# Reading a minibinder one variant at a time

The target is a DUF3562 domain-containing protein from Microbacteriaceae.

Target sequence: MPRQSVEEETFEQIVARLEVTHPDISRTDIESATRIEFDALTGRPVRDYIPILVERATKKRLSNGRSSSLV

Starting 90-residue minibinder: SNPKLPRFSREDVRMAAEAVEDMLEELEQAKKLSPAKRRAYLAIVRKAARVLRKFLERAEKNEAAAEKDEELQREIHKDLHKVVKIIMSQ

Co-folded model of the target and the binder:
């Protein structure tokens, strides 16, 4: 039973939640931002809090980068 | 020895504490949640914030001792799992 599918499911759930709350941003851009933040934590041994960190960091990236571009 | 539970570092806890505090602010303003659910979520997230702050206060005095404190490490893991369940249930 692969443990990798748990983190893949977590990644997909974060993307899905961010799509709902950011309908003006493409899924491709949300996936790219989420992957960057998720990958930044690859070497960390404590995996239980990753969803907390990734979702927050991704929200900030999407808000700052895309908002600045749209203005 | 052969630890089975990975340990939170000071940097890990600092990042988690910032995220948990942002979540507290969001929950306090989430008027669309039922009062019972909002109160239950706030209790869980407030507890997590307290445990993370306790770690950071102890780590300021002795970082190695805080990181090796198995009871504190277990408490952080338990409380953050509950916070993750809240996030993933929404």

Every structure and binding effect described here is a computed prediction, not a measurement.

1. Were the binder to carry A16L, how would it fare relative to the starting design? Prediction: likely better. On the binder's first helix, A16 only grazes the target's L53, whereas leucine rests against it, plausibly filling a hydrophobic gap. Binder D22 also trades its salt bridge to target R56 for one to K60. This variant becomes the parent sequence, the best design so far.

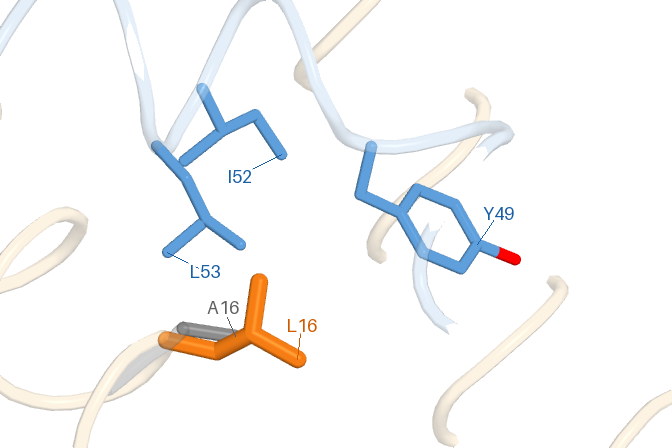
A16L beside target Y49, I52 and L53, with the old side chain in gray, the new one in orange and target residues in blue. Dashes in these pictures mark polar contacts in a single prediction; the text goes by what most predictions agree on, which may be fewer bonds.

2. Is the E18L plus I87H variant worth synthesizing for tighter binding? Prediction: yes, likely worth it. E18L gives up a salt bridge to target K60. On helix 4, histidine keeps isoleucine's contacts with target P51 and I52 and adds hydrogen bonds to R17, E55 and the P51 backbone. That polar network may explain the gain, though neither replacement is tested alone. Both join the parent sequence.

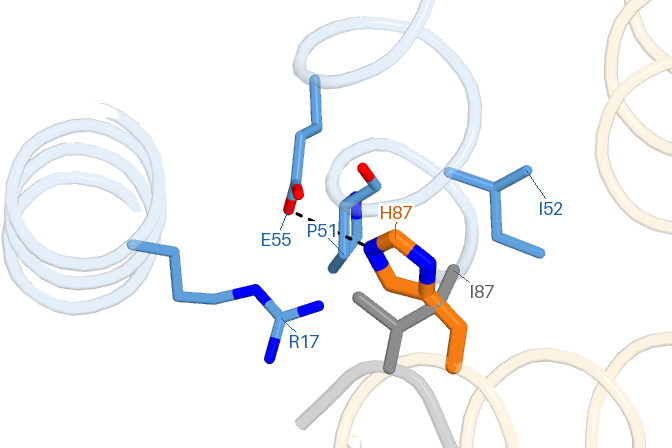
I87H with target R17, P51, I52 and E55.

3. Do L16I and E26N leave binding better or worse than the parent sequence? Prediction: much worse. Isoleucine still meets target Y49 and L53, as leucine does, but neutral N26 loses the salt bridge to target K59. The missing charge could be responsible, as could a β-branched side chain fitting the first helix less comfortably.

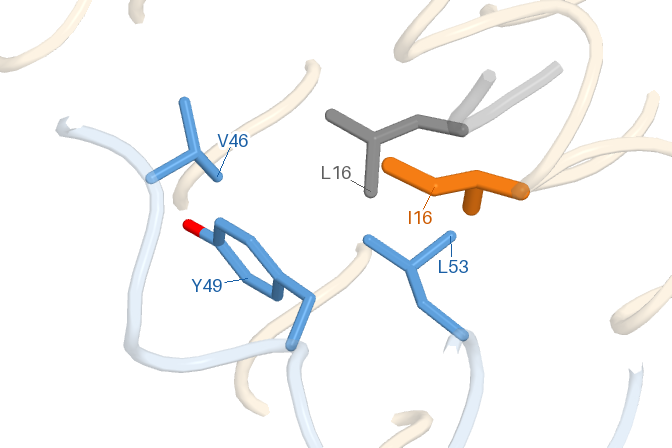
L16I with target V46, Y49 and L53.

4. Gain, loss or no change from P6W with L16M? Prediction: a large loss. In the binder's opening loop, P6 lies against target P45, while tryptophan finds no lasting partner. M16 preserves the contacts with target Y49 and L53. Losing the compact, rigid proline may matter, but the two effects cannot be separated.

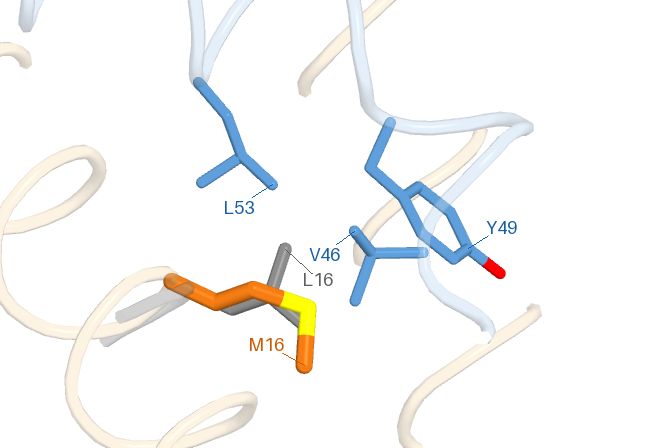
L16M with target V46, Y49 and L53.

5. Would A19G with H81Q hurt the binder's grip? Prediction: yes, it would weaken binding greatly. A19 only brushes target I52, L53 and R56, and glycine no longer reaches L53. Q81 stays against target Y49 but lacks histidine's hydrogen bond to it. Glycine also tends to destabilize helices, so either replacement could contribute.

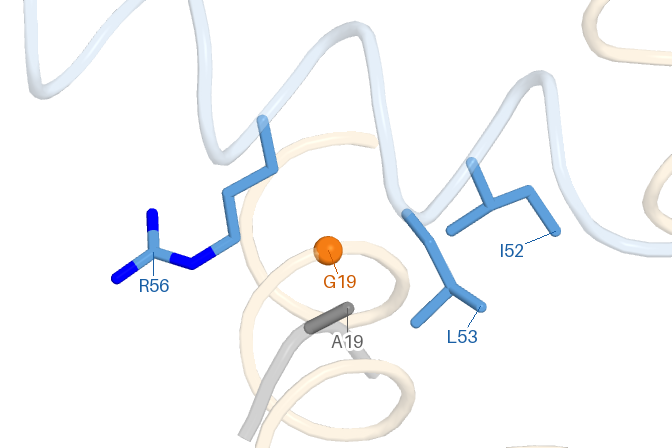
A19G with target I52, L53 and R56.

6. Are E11R and D12E tolerated together without loss of affinity? Prediction: no, affinity falls sharply. Both binder positions face target R44. E12 keeps the salt bridge, though it loses touch with target P45. R11 puts a positive charge beside R44 where a negative one used to be, making repulsion a reasonable suspect.

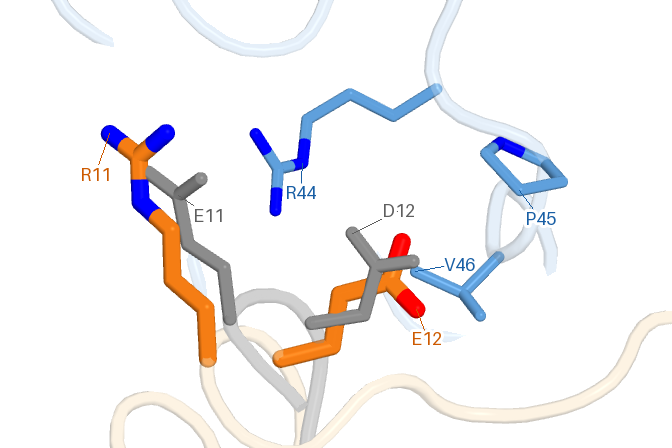
E11R and D12E with target R44, P45 and V46.

7. How would a binder carrying M15W and V84W fare against the parent sequence? Prediction: likely far worse. In the parent sequence, M15 touches target L41 and R44, and V84 sits against Y49 and I52. The variant cannot be placed reliably on the target, so its contacts are unknown. Two bulky rings may simply overcrowd the interface.

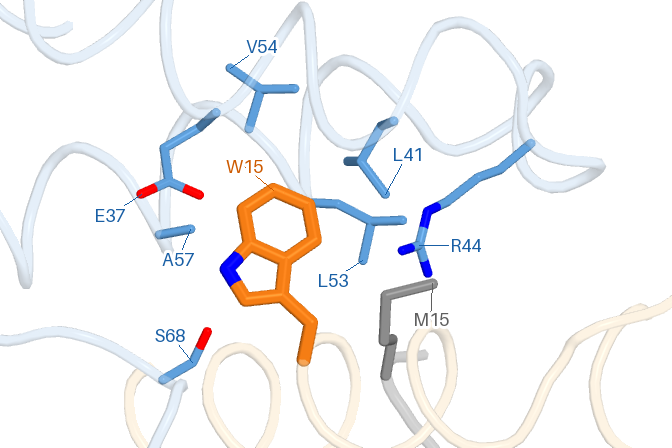
M15W with target E37, L41, R44, L53, V54, A57 and S68.

8. Is the M15L plus H87I variant worth making? Prediction: no, it probably binds worse. L15 leaves target L41 and R44 and only skims L53. I87 retains the nonpolar contacts with target P51 and I52 but drops histidine's hydrogen bonds. This fits a role for H87, although position 15 may share the blame.

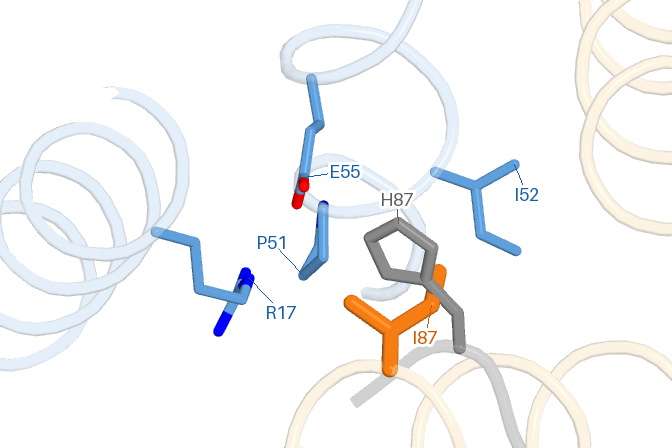
H87I with target R17, P51, I52 and E55.

9. Does L80V leave binding better or worse? Prediction: worse. Leucine on helix 4 leans against the ring of target Y49, which the shorter valine hardly reaches. Binder H77 also loses its hydrogen bond to Y49. This single replacement suggests that covering the tyrosine takes leucine's length.

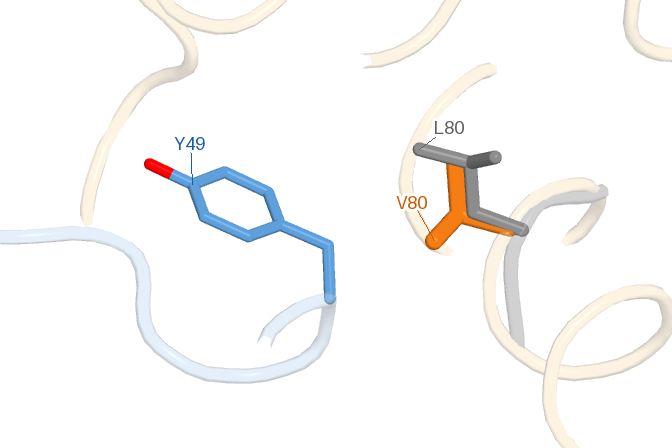
L80V with target Y49.

10. Gain, loss or no change from L80W? Prediction: a large loss. Tryptophan extends beyond target Y49 to D48 and I52, yet binder H77 loses its packing against Y49, and binder D12 slips from target P45 and V46. The big ring may disturb its neighbors' fit. With valine also unfavorable, position 80 appears sensitive to size in both directions.

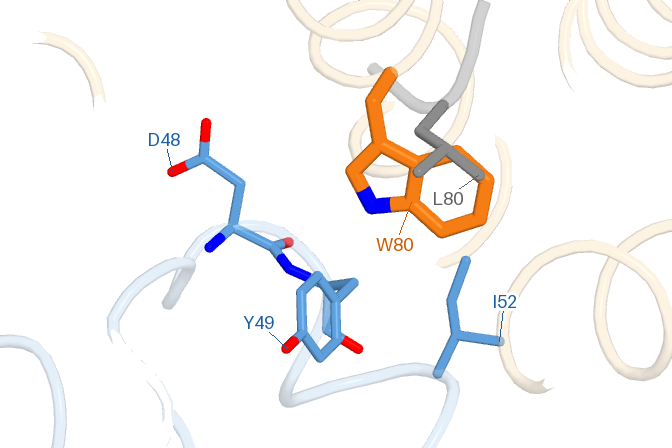
L80W with target D48, Y49 and I52.

11. Would E11D hurt the binder's grip? Prediction: no, binding should hold steady. Glutamate lies against target R44, while the shorter aspartate makes only glancing contact but keeps the negative charge. Close packing here seems dispensable. The parent sequence keeps E11.

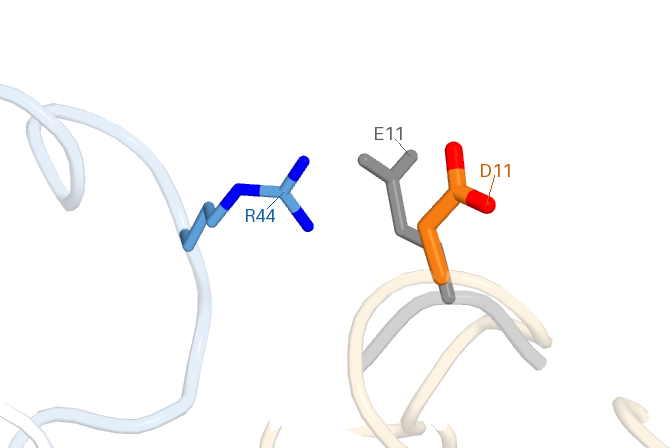
E11D with target R44.

12. Is A19H with L80Y tolerated without loss of affinity? Prediction: no, a great deal is lost. Rings replace both the small alanine near target I52, L53 and R56 and the leucine against Y49. No trustworthy bound arrangement emerges, so there are no new contacts to inspect. Crowding is plausible and would echo L80W.

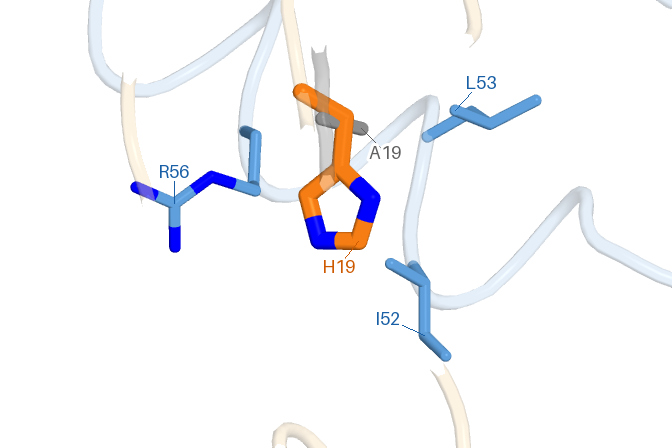
A19H with target I52, L53 and R56.

13. Were the binder to carry F8L and M15I, how would it fare? Prediction: likely better than the parent sequence. In the opening loop, F8 touches target P45, V46 and Y49, while leucine keeps only P45. Position 15 shifts from target L41 and R44 to the hydrophobic L53. These contacts do not readily explain the gain. Both replacements are carried forward.

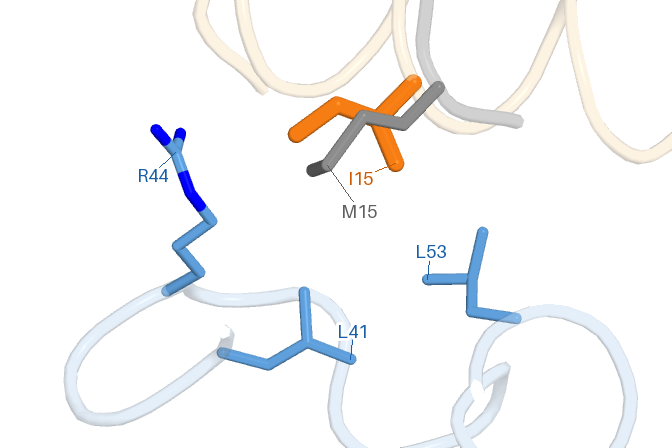
M15I with target L41, R44 and L53.

14. Is the P6Y plus D22L variant worth synthesizing? Prediction: no, it probably binds worse. Tyrosine maintains proline's contact with target P45. L22 lies alongside target R56 but cannot form aspartate's salt bridge. Leaving that arginine with less charge compensation may be costly, though the loop change could also contribute.

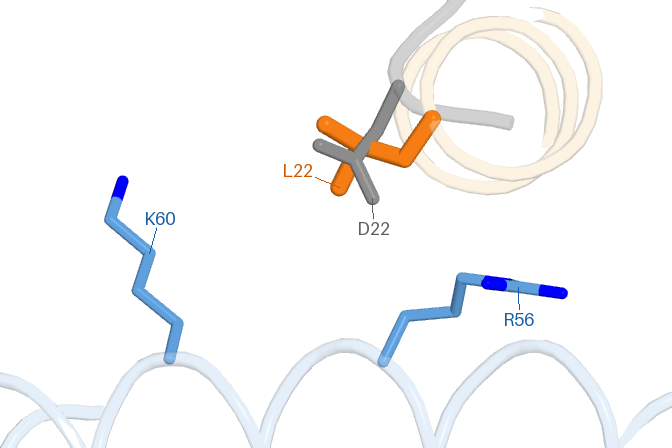
D22L with target R56 and K60.

15. Do H81V and H87I leave binding better or worse? Prediction: much worse. In the current parent sequence, H81 hydrogen-bonds to target D48 and rests against Y49, while valine manages only a faint touch on Y49. I87 again loses the hydrogen bonds to target R17, P51 and E55. Purely hydrophobic side chains seem poor substitutes for this histidine pair.

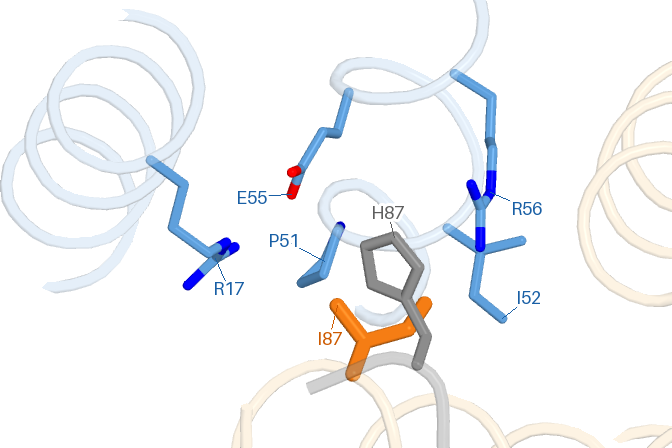
H87I with target R17, P51, I52, E55 and R56.

16. Gain, loss or no change from I15M? Prediction: essentially no change. Restoring methionine trades contact with target L53 for L41 and R44, and the two arrangements appear about equally good. This hints that F8L matters more than M15I in variant 13. The parent sequence keeps I15.

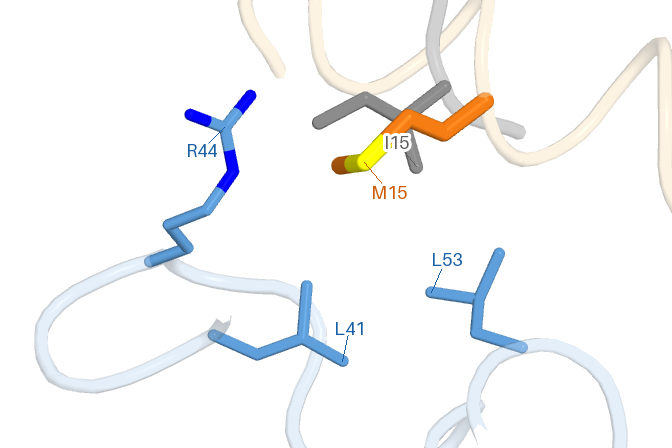
I15M with target L41, R44 and L53.

The best design overall is variant 13, which carries F8L, M15I, A16L, E18L and I87H. It is predicted to bind far better than the starting design, with a confidently modelled interface.

Final sequence: SNPKLPRLSREDVRILALAVEDMLEELEQAKKLSPAKRRAYLAIVRKAARVLRKFLERAEKNEAAAEKDEELQREIHKDLHKVVKIHMSQ

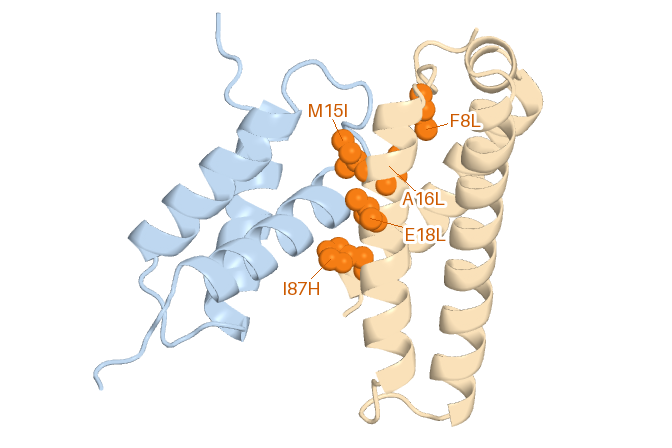
The final complex, with the target in pale blue, the binder in pale orange and side chains that differ from the start as orange spheres.

What does this target want from a binder? The predictions favor moderately sized hydrophobic side chains over the target's Y49, I52 and L53. The clearest cases are binder L16 and L80, each supported by a single replacement, with V83 and V84 covering target I52. Position 15 accepts isoleucine or methionine, and the opening loop does well with P6 and L8 against target P45.

Around that patch, the predictions favor polar partners, although this evidence comes from paired replacements. Acidic binder residues meet the target's positive charges: D12 pairs with R44, D22 with R56, and E26 with R56 and K59. On helix 4, histidines combine packing with hydrogen bonding, H81 at target D48 and Y49, and H87 at R17, P51 and E55.

The predictions argue against shrinking binder L80 to valine or enlarging it to tryptophan. More tentatively, they disfavor bulky rings at binder positions 6, 15, 19 and 84, glycine at 19, a positive charge beside target R44, and removing the salt bridges at 22 and 26 or the hydrogen bonds at 81 and 87.